# Mutating a minibinder against UPF0102 protein DWV34_11015

The target is UPF0102 protein DWV34_11015, from the Terrabacteria group.

Target sequence: MKNHRKTGMEKEETACRFLLTQGYEVIERNFYSRYGEIDIIARDGQYLVFAEVKYRRSTAFGYPGEAVDRRKQQKIHKTAEYYLFCRGMFDRPARFDVVEIIGKKIRVIKNAF

Starting binder sequence: MKEKEAKRILKMMKRLLKFLDKGLKSLDPKDAKSIFRFNVRLFRRLYKRAKDMKPGPEIKEILKKIEEIKAKFFPQ

Structure prediction before any mutation:
């Protein structure tokens, strides 16, 4: 049986590299709390960005758009608030992005939720 | 400890107010609304935390300014 943790790390690594090419500064990865987790924490200009990495195997279906469900959005928001308090990183406004990987295609949806 | 945390909250609120006053004007209204909503909610939680420790006129005035900006960008 394949190690699912290792596969998830590869997708996250790919997302991080893509964000760097897009001008982001990656600050921290895989921040965990009792409320949930944040895949990537980065800077993009004036914003502190909390990014969720989404992977889909197939390109059979179109543009996912607003793919992060509301329960997961709430968990990410709570974890981000916890992160901000723990790190004291209040020097810029927060934003929530999605890095979407469909097959080999990667894109960033800024301010996704 | 409480005073140190309260000063950090005030510093952050001042920085956010500067961003909201100057930065939001250049954004798409839809993006501005969502970004503003999360960050205002964050500051309301910070205010509640500061109020429980040592409420003062500085925090009160900052919250008043936040409400004014909120009314300006989201009148209903």
């Amino acid at each position: 049986m394949k190690n699912h943790r290792k596969t998830g790390m590869e997708k996250e690594e790919t997302a991080c590299r893509f964000l760097l090419t897009q001008g982001y500064e990656v600050i921290e990865r895989n921040f965990y709390s009792r409320y949930g987790e944040i895949d990537i924490i980065a800077r993009d200009g004036q914003y502190l960005v909390f990014a969720e990495v989404k992977y889909r195997r197939s390109t059979a279906f179109g543009y996912p758009g607003e793919a992060v469900d509301r329960r997961k959005q709430q968990k990410i928001h709570k974890t981000a608030e916890y992160y901000l308090f723990c790190r004291g990183m209040f020097d810029r406004p927060a934003r929530f992005d999605v890095v979407e990987i469909i097959g080999k295609k990667i894109r960033v949806i800024k301010n996704a939720f | 400890m409480k005073e140190k945390e309260a000063k950090r909250i005030l510093k952050m609120m001042k920085r956010l107010l500067k961003f909201l006053d100057k930065g939001l004007k250049s954004l798409d209204p839809k993006d501005a609304k969502s970004i503003f909503r999360f960050n205002v909610r964050l500051f309301r939680r910070l205010y509640k935390r500061a109020k429980d420790m040592k409420p003062g006129p500085e925090i009160k005035e900052i919250l008043k300014k936040i409400e004014e900006i909120k009314a300006k960008f989201f009148p209903q």

All structures and binding outcomes here are computed predictions, not laboratory measurements.

## The binder's second helix

What comes of mutating binder leucine 42 to valine, where the leucine rests against the target's Glu81, Leu84 and Phe90?

Computed binding goes up, and this design becomes the running best. Val42 keeps Leu84 and Phe90 but leaves Glu81, while binder Phe38 gains target Leu84 and binder Arg45 gains target Phe85. The shorter side chain may let its neighbors settle against the target's helix.

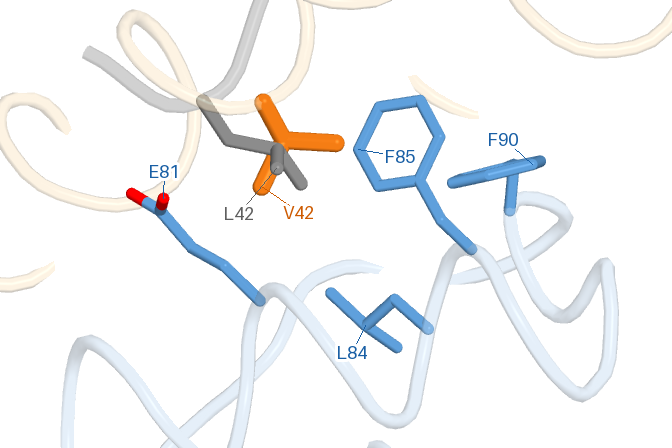
Leucine 42 to valine, with the old side chain gray, the new one orange, and target Glu81, Leu84, Phe85 and Phe90 blue. Throughout, dashed lines are the polar contacts of just the one model drawn; the text goes by what most predictions agree on, which may be fewer bonds.

What if binder leucine 27 goes to alanine and phenylalanine 38 to leucine? Leu27, in a loop, grazes target Tyr47, while Phe38 nestles among target His77, Glu81, Leu84, Ala94 and Phe96.

The pair is predicted to be severely damaging, and the binder can no longer be placed reliably. Losing the well-surrounded ring is the likelier cause, though the round does not separate the mutations.

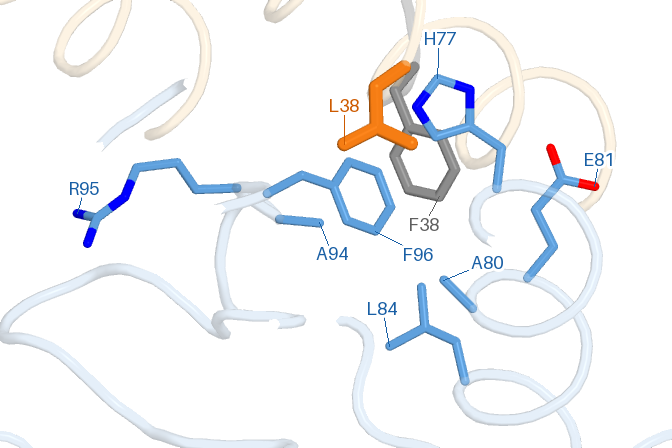
Phenylalanine 38 to leucine, with target His77, Glu81, Leu84, Ala94 and Phe96.

How does binder asparagine 39 to isoleucine fare? Asn39 lies against target Pro93 and Ala94 and hydrogen bonds to the Ala94 backbone.

Computed binding goes down sharply, leaving no dependable model of the complex. Isoleucine's side chain cannot form that hydrogen bond, which may be what holds the helix to the target's strand.

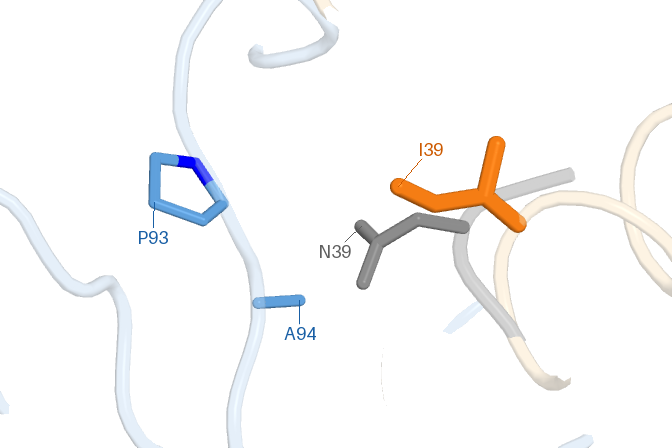
Asparagine 39 to isoleucine, beside target Pro93 and Ala94.

What about binder isoleucine 35 to asparagine, replacing a side chain that touches target Tyr47 and Asn111?

This is expected to hurt. Asn35 hydrogen bonds to target Asn111 and the Ala94 backbone, but the Tyr47 contact disappears, and binder Asp31 and Ser34 lose their own bonds to Asn111. The new polar contacts apparently do not repay what they displace.

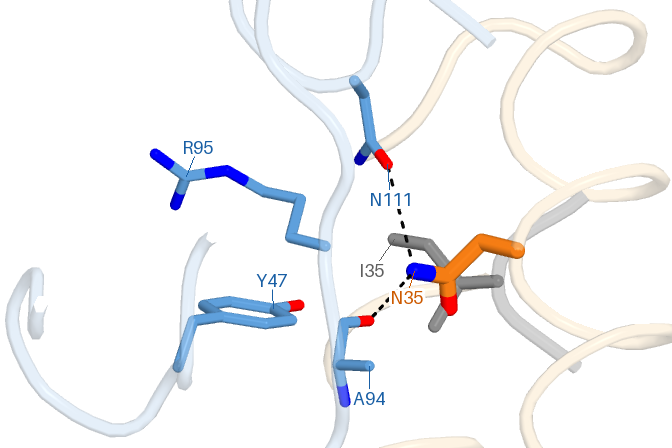
Isoleucine 35 to asparagine, with target Tyr47, Ala94, Arg95 and Asn111.

## Around the target's Pro93 and Ala94

What follows from binder phenylalanine 19 to leucine with arginine 45 to glutamate? Phe19, on the first helix, covers target Asp91 and Pro93. Arg45 forms a salt bridge with target Glu81 and leans on Phe85.

The combination is predicted to be tolerated, without displacing the running best. Leu19 retains Pro93, and Glu45 retains Phe85 while putting a negative charge near Glu81. That this costs so little suggests the salt bridge is dispensable.

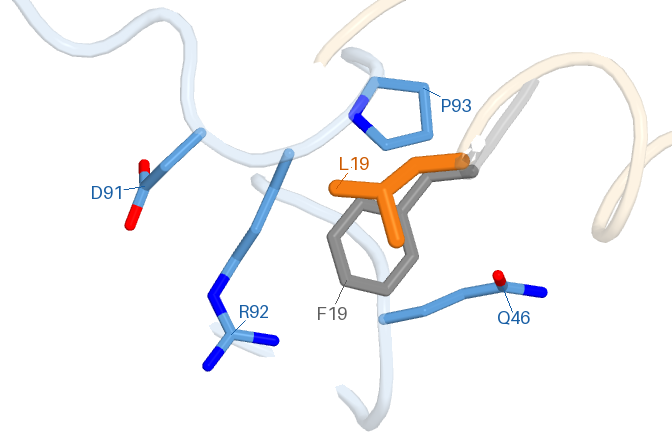
Phenylalanine 19 to leucine, with target Gln46, Asp91, Arg92 and Pro93.

How does the design respond to binder asparagine 39 to leucine, at the position bonded to the target's Ala94 backbone?

The mutation is computed to be highly unfavorable, and no trustworthy bound arrangement emerges. Leucine is close to asparagine in size and shape, so the missing polar group is the probable reason.

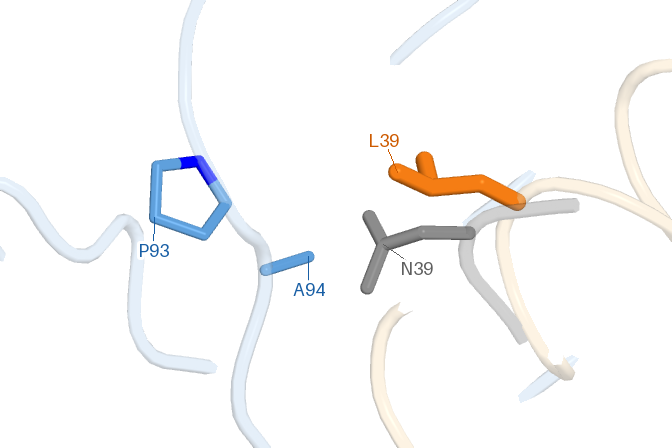
Asparagine 39 to leucine, beside target Pro93 and Ala94.

What is the effect of binder leucine 20 to glutamine, where the first helix only brushes target Pro93?

Computed binding goes down. Gln20 finds no lasting partner on the target, and binder Arg15 stops packing against target Asp91. The leucine may support the binder's own fold, though the contacts do not establish this.

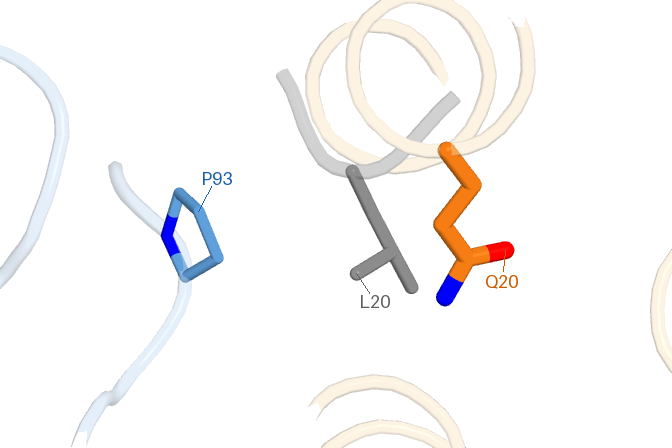
Leucine 20 to glutamine, near target Pro93.

And binder asparagine 39 to alanine, which shortens the side chain that meets target Pro93 and Ala94?

It is predicted to be very harmful, with the binder's position left uncertain. Since a small nonpolar residue fares as poorly as larger ones, the lost hydrogen bond is a better explanation than crowding.

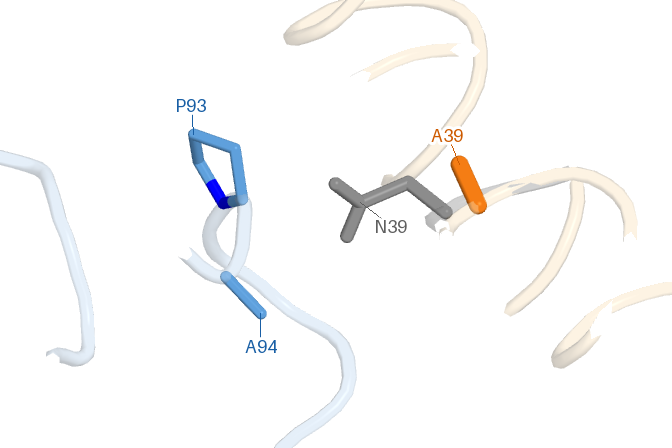
Asparagine 39 to alanine, beside target Pro93 and Ala94.

What happens with binder lysine 4 to glutamate and asparagine 39 to histidine? Lys4 has no persistent target contact, while Asn39 holds the backbone of target Ala94.

Together they are predicted to be harmless, and the running best stays as it is. Glu4 remains off the interface. His39 preserves both the hydrogen bond and the packing against target Pro93 and Ala94, so its polar ring seems to supply what the nonpolar replacements lack.

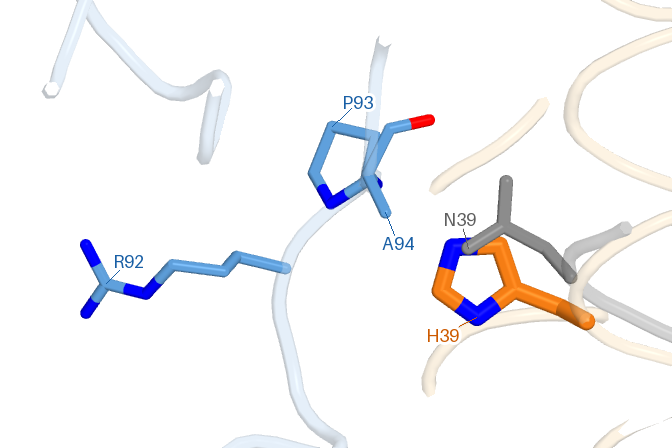
Asparagine 39 to histidine, with target Arg92, Pro93 and Ala94.

What does binder phenylalanine 19 to threonine do, given that the ring lies over target Asp91 and Pro93?

Computed binding stays about level, and the mutation is not kept. Thr19 touches target Asp91, Arg92 and Pro93 and hydrogen bonds to the Asp91 backbone, while binder Phe38 loses target Leu84. This stretch of target loop appears not to require an aromatic partner.

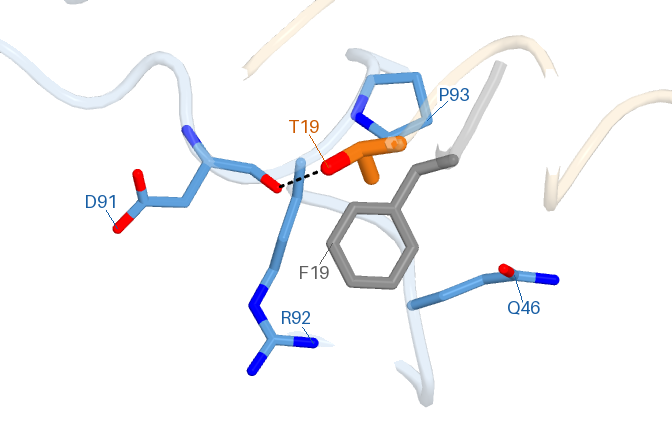
Phenylalanine 19 to threonine, with target Gln46, Asp91, Arg92 and Pro93.

How about binder leucine 27 to asparagine, at the loop position that skims target Tyr47?

This is expected neither to help nor to hurt, and it is set aside. Asn27 makes no stable target contact, suggesting that the leucine's glancing touch contributes little.

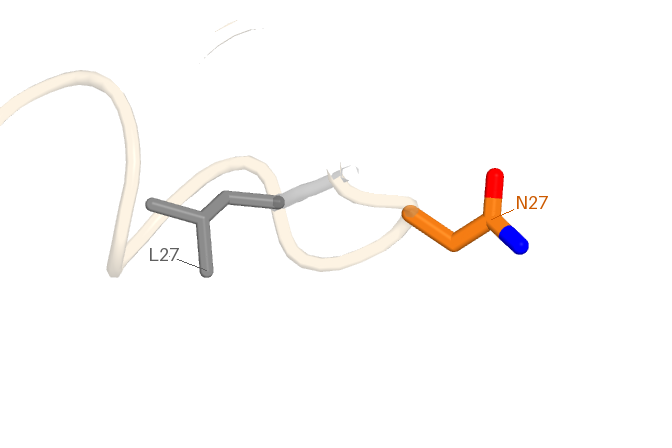
Leucine 27 to asparagine, with the old binder laid onto the new pose and no target residue near enough to draw.

What results from pairing binder phenylalanine 19 to valine with asparagine 39 to histidine? Both old residues touch target Pro93, with Phe19 also reaching Asp91 and Asn39 bonding to Ala94.

The pair is computed to be roughly neutral and is not carried forward. Val19 meets target Asp91, Arg92 and Pro93, and His39 keeps the backbone bond. Binder Arg15 gains a salt bridge to target Asp91 while binder Leu46 loses target Phe90, so gains and losses may cancel.

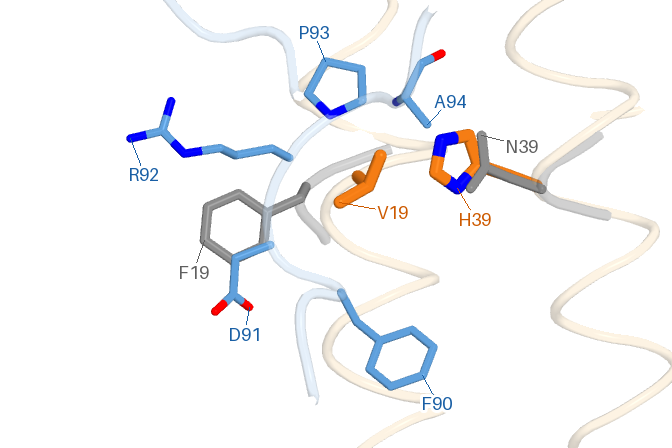
Phenylalanine 19 to valine and asparagine 39 to histidine, with the old binder laid onto the new pose, beside target Phe90 through Ala94.

## Near the target's Asn111 and Tyr47

What if binder serine 34 to lysine accompanies asparagine 39 to histidine? Ser34 hydrogen bonds to target Asn111, and Asn39 to the backbone of target Ala94.

This round is predicted to be advantageous, and both mutations enter the running best. Lys34 bonds to the backbone of target Asn111 and Ala112 and lies along Asn111 and Phe113. His39 maintains the Ala94 bond, and binder Arg15 gains a salt bridge to target Asp91. Earlier pairs containing His39 are neutral, so lysine's longer reach is a plausible explanation, although it is not tested alone.

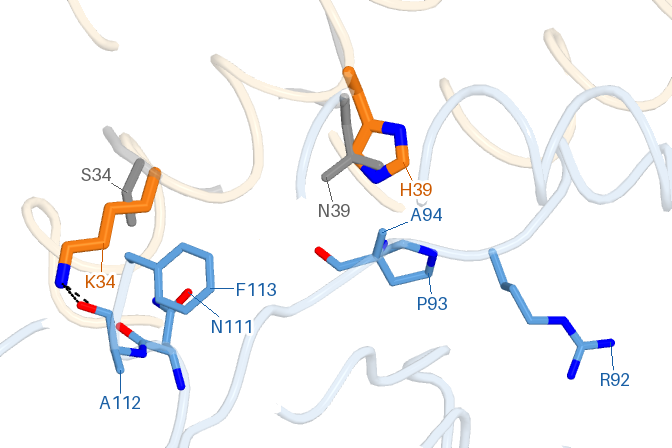
Serine 34 to lysine and asparagine 39 to histidine, with target Pro93, Ala94, Asn111, Ala112 and Phe113.

Where do binder aspartate 31 to alanine and phenylalanine 73 to tyrosine lead? Asp31 bonds to target Asn111 through both backbone and side chain, while Phe73, on the third helix, has no regular target contact.

Computed binding goes up, and both are kept. Ala31 retains the backbone bond, and Tyr73 stays off the interface. No contact is gained and some on the first helix are lost, so the contacts do not explain the result or single out either mutation.

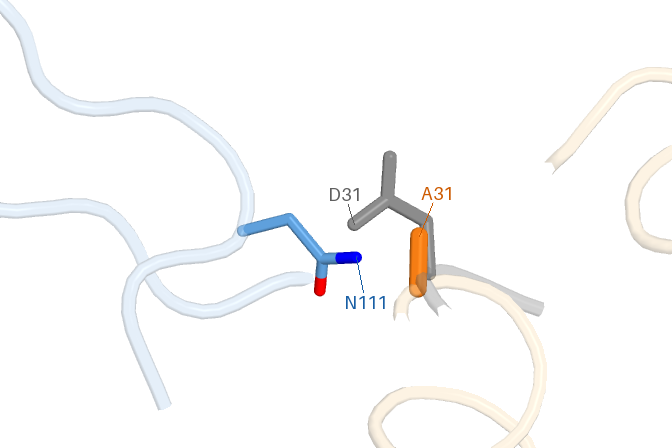
Aspartate 31 to alanine, beside target Asn111.

How do binder leucine 27 to aspartate and alanine 31 to threonine fare? Leu27 lightly touches target Tyr47, and the Ala31 backbone bonds to target Asn111.

They are computed to be unfavorable and are dropped. Asp27 holds no target contact, and Thr31 rests against Asn111 without the hydrogen bond. Farther along, binder Arg41 loses its salt bridge to target Glu81. Either the new charge or the branched threonine might shift the second helix.

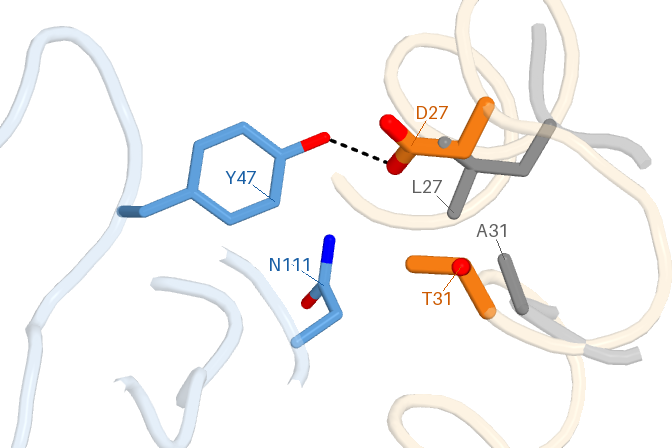
Leucine 27 to aspartate and alanine 31 to threonine, with target Tyr47 and Asn111.

What changes with binder glycine 23 to asparagine, a first-helix position in marginal contact with target Tyr47?

The mutation is predicted to be helpful and joins the running best. Asn23 itself has no steady partner on the target. Elsewhere, binder Ile9 gains target Phe90, and binder Met12 and Leu16 gain target Asp91, while some contacts with target Asn111 fade. Replacing a flexible glycine may steady or reposition the first helix.

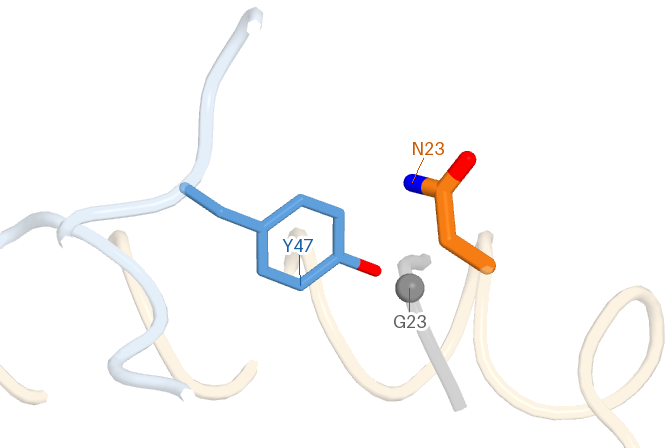
Glycine 23 to asparagine, near target Tyr47.

## The edges of the interface

What comes of binder arginine 49 to glutamine, where the second helix lies against target Phe85?

It is predicted to be tolerated but is not adopted. Gln49 scarcely reaches Phe85, which suggests that this outer contact adds little.

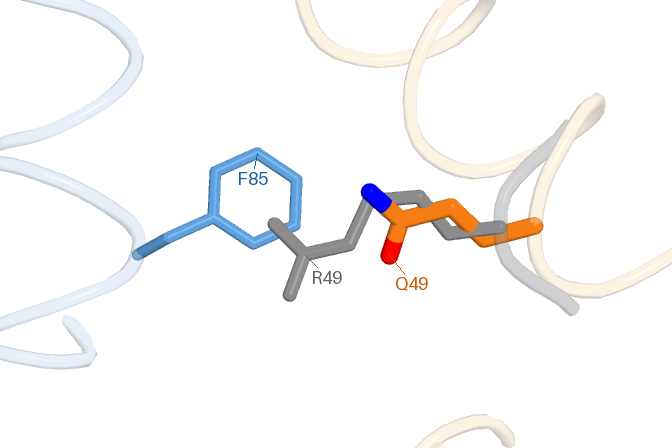
Arginine 49 to glutamine, beside target Phe85.

What about binder phenylalanine 19 to valine with leucine 27 to glutamate? In the running best, Phe19 sits against target Gln46 and Pro93, and Leu27 grazes target Tyr47.

This pair is expected to hurt and is discarded. Val19 touches target Asp91, Arg92 and Pro93, and Glu27 hydrogen bonds to Tyr47, but the first-helix contacts that arrive with binder Asn23 are lost. Valine 19 is tolerated in an earlier pair, whereas both pairs with an acid at 27 lose ground, so that charge is a suspect, though an unproven one.

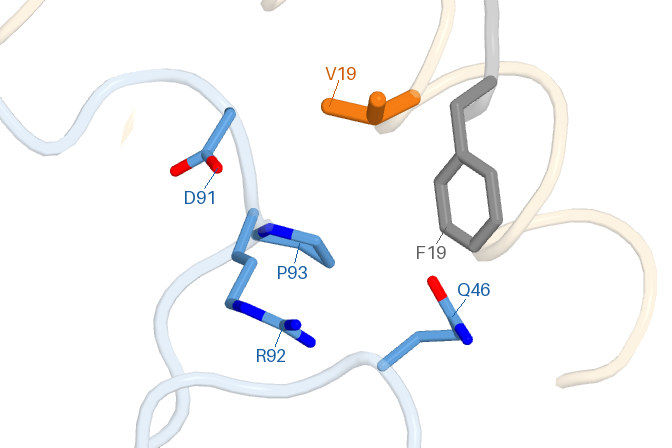
Phenylalanine 19 to valine, with target Gln46, Asp91, Arg92 and Pro93.

## The whole interface

The best design overall carries glycine 23 to asparagine, aspartate 31 to alanine, serine 34 to lysine, asparagine 39 to histidine, leucine 42 to valine and phenylalanine 73 to tyrosine. Its predicted binding is far better than that of the starting design, and its interface is modelled with confidence.

Its sequence: MKEKEAKRILKMMKRLLKFLDKNLKSLDPKAAKKIFRFHVRVFRRLYKRAKDMKPGPEIKEILKKIEEIKAKYFPQ

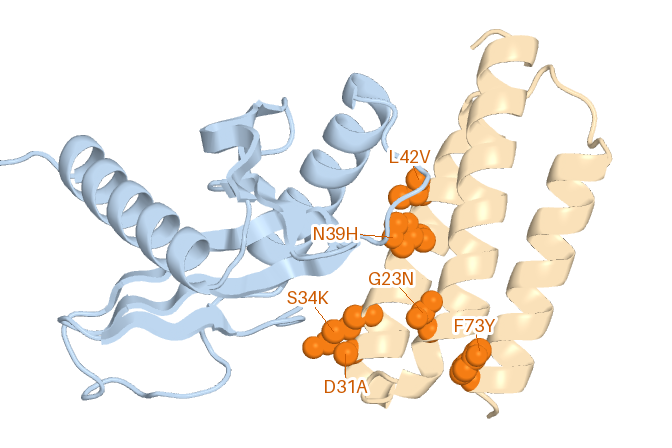
The whole final complex, with the target pale blue, the binder pale orange and the side chains that differ from the start as orange spheres.

What does this target want from a binder?

Most clearly, the predictions favor a side chain at binder position 39 that can hydrogen bond to the target's Ala94 backbone, either asparagine or histidine. Around it they favor nonpolar packing from the second helix: isoleucine at 35 against target Tyr47, a compact valine at 42 against target Leu84 and Phe90, and probably phenylalanine at 38 between the target's helix and strand.

Toward the edges, the favored design has a long lysine at 34 reaching the target's Asn111 backbone and Phe113, and asparagine in place of glycine at 23. Alanine at 31 and tyrosine at 73 are supported only as a pair. Binder positions 19, 45 and 49 appear more forgiving.

The predictions argue against nonpolar side chains at binder position 39 and against polar amides at 20 or 35. With less certainty, because the mutations come in pairs, they also disfavor removing the ring at 38, placing threonine at 31 or putting a negative charge at 27.